# Reading a minibinder's interface with an AraC family regulator

The starting design is a 63-residue minibinder modelled against an AraC family transcriptional regulator from an unclassified Paenibacillus, possibly a single domain of it.

Target sequence: MSISLETISRTRMAYVRQIGPYGPANKQAMETLKSWAHDQHLLSEASVLFGIPQDDPATTPPEACRYDACIVISDDFVFSGNDPVKEGELAGGDYLVYRIAHTAEAVMHAWTSIPGLVRDHGHAIADGPVMERYKGELLLRHQCELCIPVRKDANLR

Starting binder: NDIEELFDKLPVLLYLKKAYDENGNPIIIAAFTDGYLVMDEDGTIKEISEDEFKRLEEISKNR

Backbone model:
């Protein structure tokens, strides 16, 4: 496992949104996205998918929480007009990227480690969601990534 | 193709929450597309059932 600082560019995406309490219901959003992406021939080693809990559950009513299942699409991709997905955009920014083994245990440990990890690397957590990123090339190596929005923390180091 | 199968079987974290067990000890519970986990105060992780996840979540609603 490794950690690095990355500036993620503004990125065009197709997404499926689940609104409601975060939990098992979010699975259907990811399954719908994956099924659509399969049918569009978008799944390859170059593919990048995200799972994004957009809202902070500590400050957002459960019924208003938004989970986005996302896939990066090219600027020249053309929607058919009756797709089960929506067009959207990742705004981008600075992220601490934590590359980990793609297992439930490693993902759980990574999520619980976020405050210490960000502080130990001289950053503060910025506004915005933590994102799970799934690159096809990394999945071939049984890896995935946790993207943590950060800003420089002048008060700590 | 192999990459499509890897995306099809993608375990995804759906939800993670600070919680408490029935003795009041702090725990972390997590739901994934393919199962549920609990982490105790010592960092030990074990698999739990969906029913146990819901039970722990319910215990913690009033804390």
């Amino acid at each position: 496992m490794s950690i690095s600082l990355e500036t993620i560019s503004r990125t065009r995406m197709a997404y499926v949104r689940q609104i409601g309490p975060y939990g098992p219901a979010n699975k259907q959003a990811m399954e719908t996205l994956k099924s659509w992406a399969h049918d569009q021939h978008l799944l390859s080693e170059a593919s990048v998918l995200f799972g994004i809990p957009q809202d902070d559950p500590a400050t957002t009513p459960p019924e208003a929480c938004r989970y986005d299942a996302c896939i990066v699409i090219s600027d020249d991709f053309v929607f058919s007009g009756n797709d089960p997905v929506k067009e959207g955009e990742l705004a981008g920014g600075d992220y601490l990227v934590y590359r980990i083994a793609h297992t439930a245990e490693a993902v759980m440990h990574a999520w619980t480690s976020i405050p210490g990890l960000v502080r130990d690397h001289g950053h503060a957590i910025a506004d915005g969601p933590v994102m799970e990123r799934y690159k096809g090339e990394l999945l071939l190596r049984h890896q995935c990534e946790l993207c943590i929005p950060v800003r420089k923390d002048a008060n700590l180091r | 193709n192999d990459i499509e199968e890897l995306f099809d079987k993608l375990p995804v974290l759906l939800y993670l929450k600070k919680a408490y067990d029935e003795n009041g000890n702090p725990i972390i519970i997590a739901a994934f597309t393919d199962g549920y986990l609990v982490m105790d105060e010592d960092g030990t992780i074990k698999e739990i059932s969906e029913d146990e996840f819901k039970r722990l979540e319910e215990i913690s609603k009033n804390r």

The binder's first helix lies against target L43, L49, L139 and L140. The following loop, residues 10 to 13, runs past target M30, H102, Y134 and W111. The binder's strands cover target Y22 to K27 and the helical stretch from A104 to T112.

All structures and binding effects here are computed, and none is measured. Each variant is compared with its parent, the best design so far, and mutations always refer to the binder.

## 1. L13->P and A30->V

Together, these mutations give a large predicted loss. In the parent, loop residue L13 rests on target W111 and makes a backbone hydrogen bond with target E132, while A30 in strand 2 meets target M108. The variant cannot be placed reliably on the target, so its contacts offer no way to divide the blame.

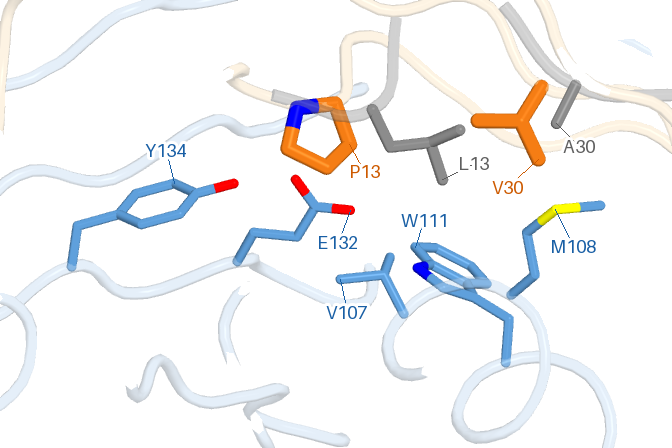
L13->P and A30->V near target M108, W111 and E132, with old side chains gray, new ones orange and target residues blue. Only one of the repeated predictions is pictured each time, with dashes for its possible hydrogen bonds; the description keeps to bonds found in a majority of the models.

## 2. Y36->L

This strand 3 mutation leaves the ranking about the same. Y36 lies against target P24, whereas leucine finds no lasting partner. Binder A31 now touches P24, which may help make the aromatic ring dispensable.

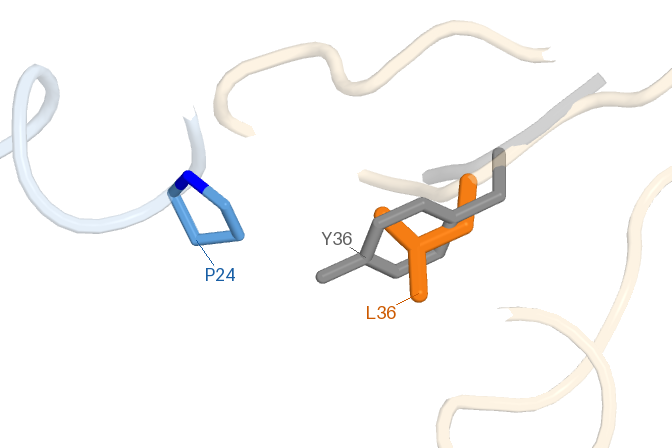
Y36->L beside target P24.

## 3. L13->P

On its own, this loop mutation ranks worse. The W111 contact and E132 hydrogen bond disappear, and proline only grazes target Y67 and E132. Proline lacks a backbone NH and restricts the loop's shape, both plausible costs. The milder loss than in variant 1 suggests that A30->V adds harm there.

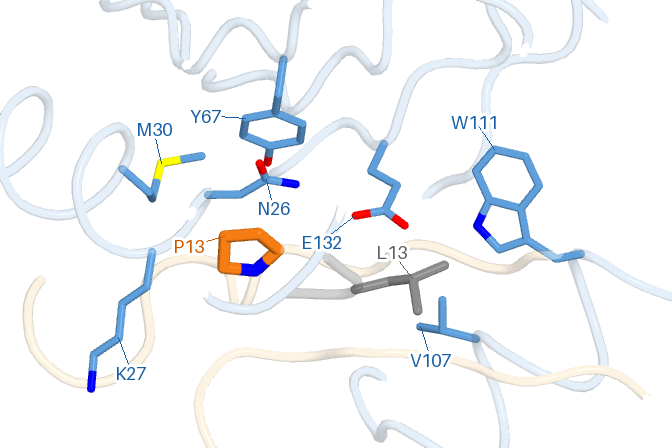
L13->P with target Y67, W111 and E132.

## 4. V38->L

The predicted effect is neutral. Both side chains only brush target M108 from strand 3, so the extra carbon seems to have little to do at the interface.

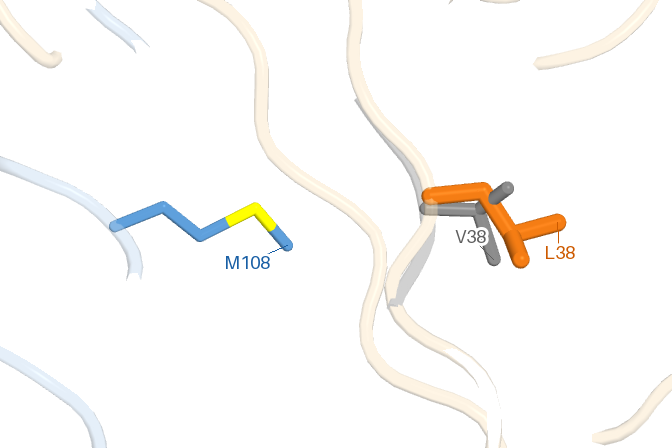
V38->L next to target M108.

## 5. V12->L and S49->T

This pair gives a large predicted gain and becomes the parent. In the loop, V12 sits against target M30 and Y134, while L12 only skims E132 and Y134. Binder position 49, in another loop, has no consistent target contact before or after.

Binder D8 no longer sits close to the like-charged target E31, but that also happens in variants 2 to 4 without benefit. The contacts do not explain the gain, and neither mutation can take the credit alone.

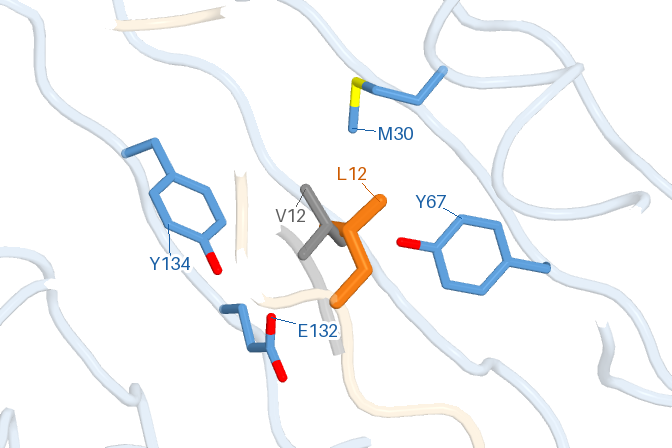
V12->L among target M30, Y67, E132 and Y134.

## 6. L14->I

The variant ranks far worse. L14, in strand 1, touches target G23, and isoleucine adds Y22 and N26, so lost contact at this position is not the explanation. Isoleucine branches right next to the backbone, a shape that may fit poorly here.

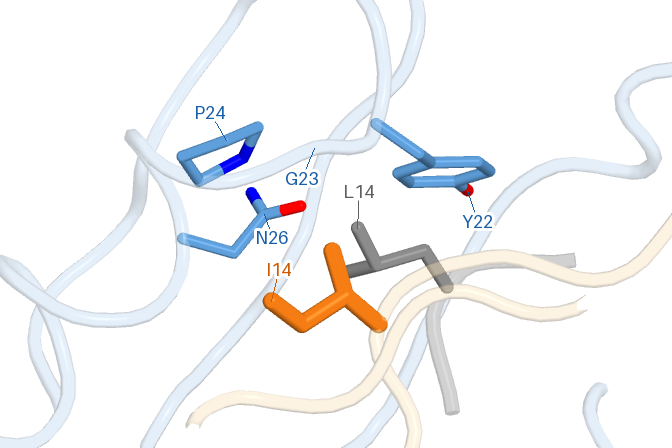
L14->I facing target Y22, G23 and N26.

## 7. P11->N and I45->N

These mutations are predicted to destabilize the complex greatly. Loop residue P11 has only glancing contacts, while N11 makes backbone hydrogen bonds with target H102 and Y134. In strand 4, I45 nestles against target E105, M108 and H109, which asparagine hardly reaches. Losing that hydrophobic cover or proline's rigidity could outweigh the new bonds, but the two effects cannot be separated.

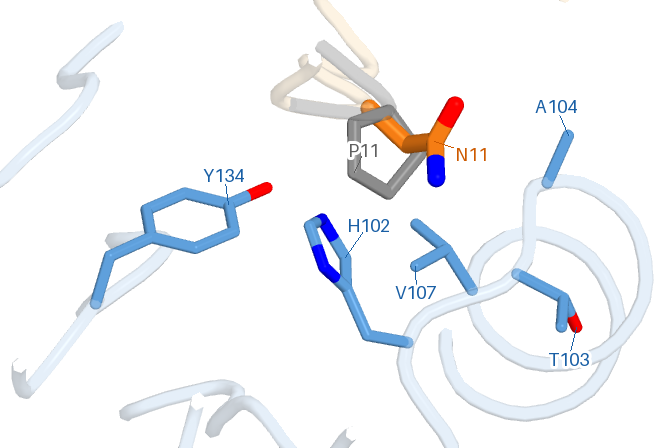
P11->N near target H102, T103, A104 and Y134.

## 8. D8->Y

A large predicted loss follows this change in helix 1. Aspartate has a backbone hydrogen bond with target K34; tyrosine bonds to that lysine's backbone and leans against it. The contacts give no clear cause, though removing a negative charge near a lysine may matter.

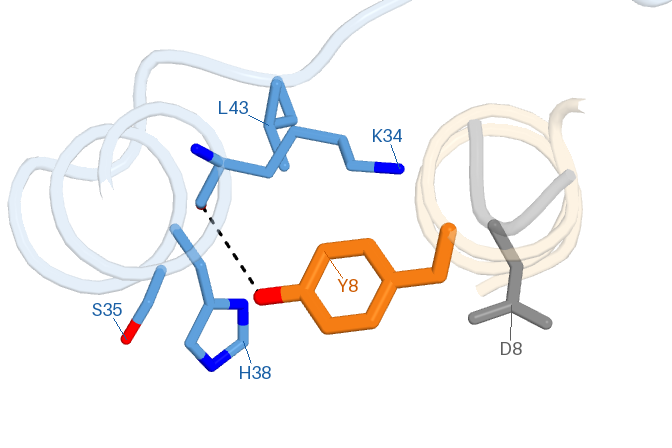
D8->Y beside target K34 and H38.

## 9. L6->I and L10->Y

The double mutant ranks far below its parent. In helix 1, I6 keeps leucine's contacts with target L139 and L140. In the loop, Y10 leaves target M30 and Y134 for H102 and H142, hydrogen bonding to the latter. Binder D8 trades its backbone hydrogen bond with target K34 for a salt bridge. The displacement at position 10 is a plausible cause, although L6->I may contribute.

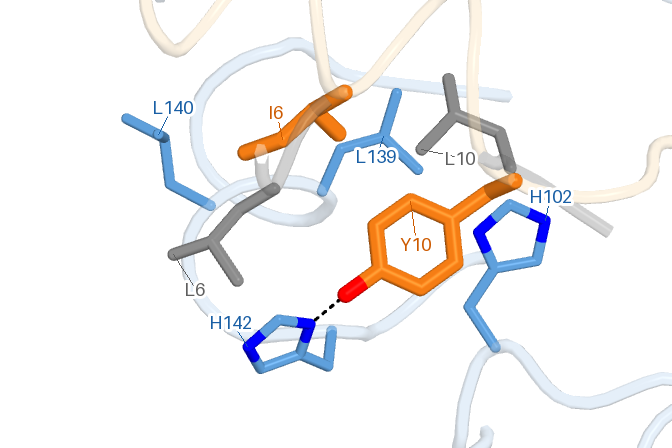
L10->Y and L6->I near target H102, L139, L140 and H142, with the old binder laid onto the new pose.

## 10. I3->L

The ranking is essentially unchanged. In helix 1, I3 touches target S44, and leucine also reaches E45, G136 and L140. Elsewhere, binder F32 loses target M108. Either aliphatic side chain seems adequate, and the parent keeps I3.

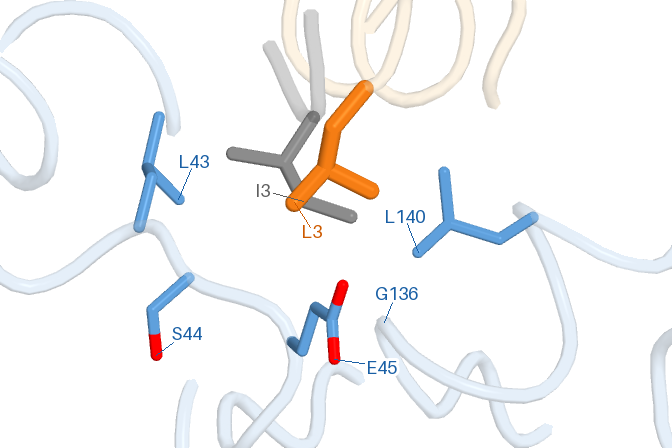
I3->L with target S44, E45, G136 and L140.

## 11. L12->F

This mutation is predicted to stabilize the complex and is carried forward into the new parent. Where leucine skims target E132 and Y134, phenylalanine settles against N26, K27, M30 and Y67. Its broad ring probably fills the space better, meeting methionine, tyrosine and the nonpolar part of lysine. Along the same loop, binder L10 gains target L139, and P11 gains a backbone hydrogen bond with target H102.

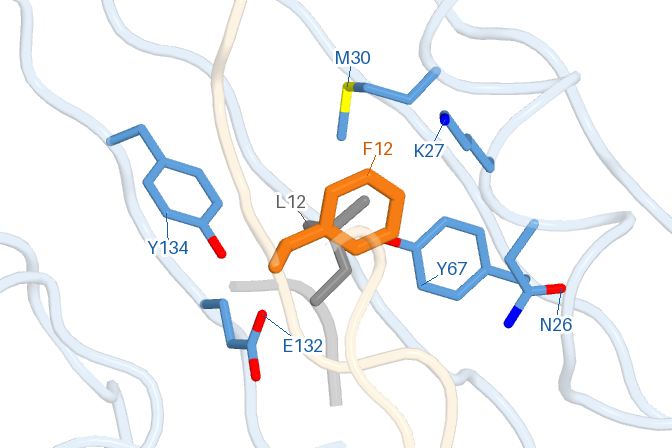
L12->F among target N26, K27, M30 and Y67.

## 12. L14->I

In the parent carrying F12, this strand 1 mutation is a large predicted loss. Isoleucine keeps target G23 and adds a backbone hydrogen bond with N26. However, binder F12 loses target N26 and K27, and binder L10 loses M30. As in variant 6, branching near the backbone may be the problem, here apparently unsettling the adjoining loop.

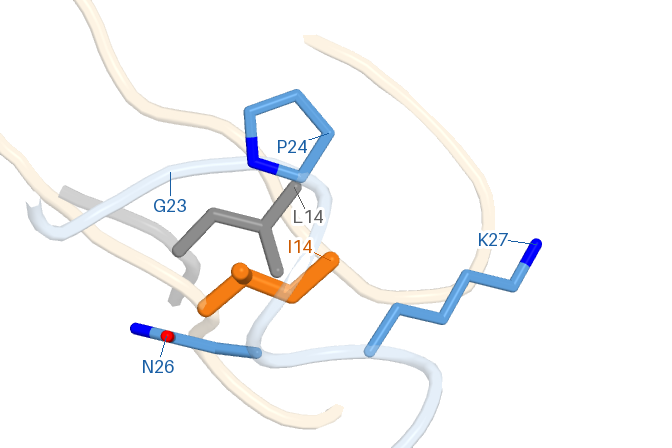
L14->I near target G23, N26 and K27.

## 13. L10->V

Shortening this loop residue ranks far worse. Leucine spans target M30, Y134 and L139; valine keeps the first two and gains a backbone hydrogen bond with K34, but misses L139. Binder D8 and P11 also lose their backbone hydrogen bonds with target K34 and H102, respectively. Leucine's reach may help hold the loop in place.

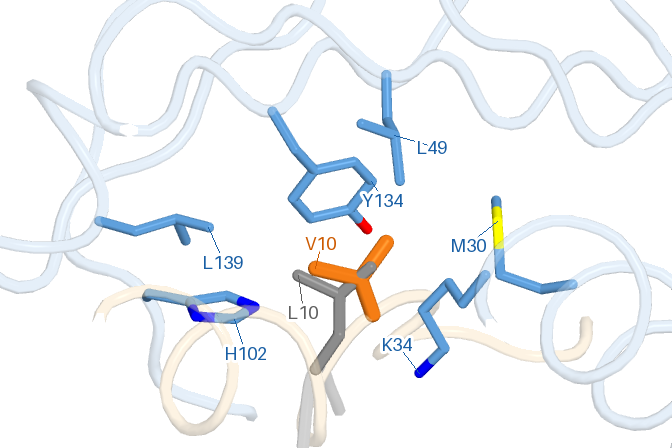
L10->V with target M30, K34, Y134 and L139.

## 14. F7->W and M39->V

The result is a predicted loss. In helix 1, tryptophan retains phenylalanine's contacts, including target L43, L49 and L139, adds Y134 and K135, and hydrogen bonds to the S44 backbone. In strand 3, valine keeps methionine's contact with target M108 but falls short of T112. Either crowding by the larger ring or reduced cover from the strand could be responsible.

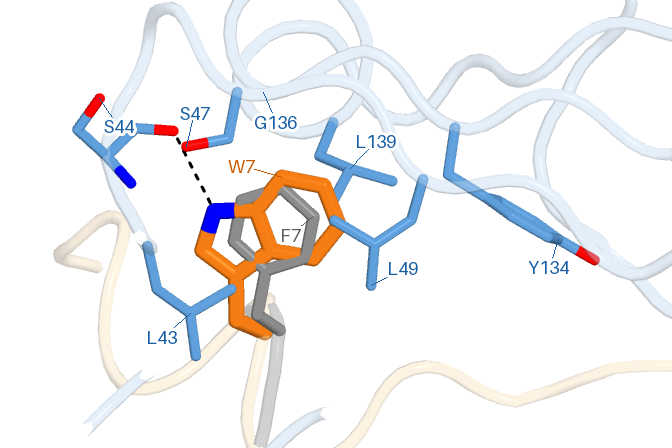
F7->W among target L43, S44, L49, Y134 and L139.

## 15. L13->P

Proline ranks far worse than leucine in the current parent. It exchanges target W111 for V107 and E132, while binder L10 loses target M30 and Y134, and binder F12 loses N26. As in variant 3, W111 is given up, and the wider changes suggest that proline distorts the loop.

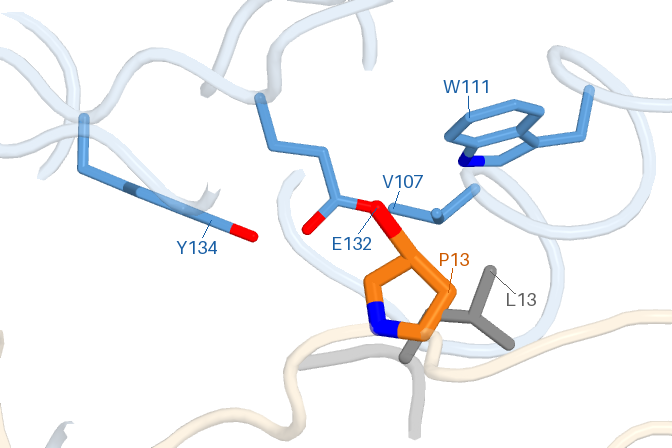
L13->P near target V107, W111 and E132.

## 16. L10->E

This loop mutation is predicted to destabilize the complex substantially. Glutamate abandons leucine's partners, target M30, Y134 and L139, and rests on H102 instead. Burying a carboxylate among those largely nonpolar side chains would be costly. Taken with the valine and tyrosine variants, this suggests that both size and hydrophobicity matter here.

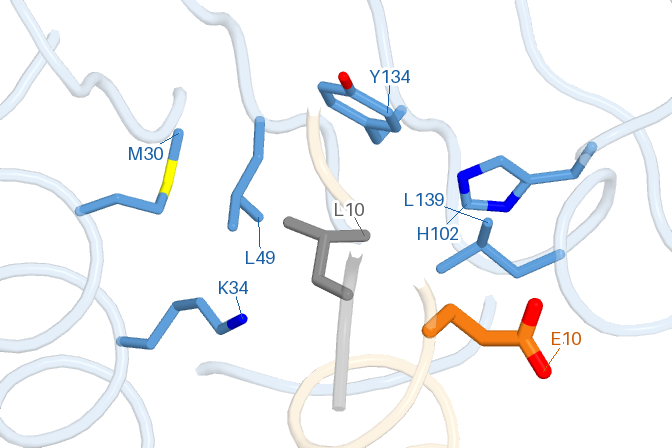
L10->E with target M30, H102, Y134 and L139.

## What the target wants from a binder

The best design is variant 11, which carries V12->F and S49->T relative to the start. It ranks far better than the starting design, and its interface is predicted with confidence.

Final binder: NDIEELFDKLPFLLYLKKAYDENGNPIIIAAFTDGYLVMDEDGTIKEITEDEFKRLEEISKNR

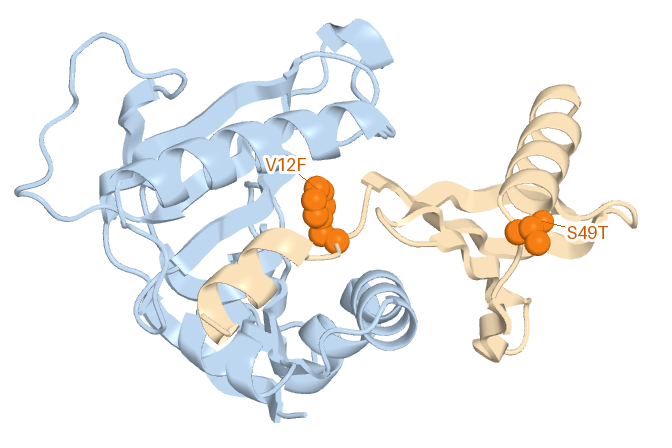
The whole final complex, with the target pale blue, the binder pale orange and side chains that differ from the start as orange spheres.

The predictions favor a closely fitted hydrophobic loop and first strand. That means leucine at binder position 10 across target M30, Y134 and L139, phenylalanine at 12 against target N26, K27, M30 and Y67, leucine at 13 on target W111, and leucine at 14 beside target G23. Aspartate is preferred to tyrosine at 8, near target K34.

On either side, binder L6 and F7 cover the patch around target L139, while binder I28, A30, F32, L37, M39 and I45 cover the helix bearing target M108. These nonpolar contacts look worth keeping, though none of these positions is mutated alone. Binder positions 3, 36 and 38 accept leucine with little predicted effect.

The predictions disfavor proline at 13, isoleucine at 14, and a shorter or charged side chain at 10. Extra contacts alone are a poor guide, since several variants add hydrogen bonds yet rank worse.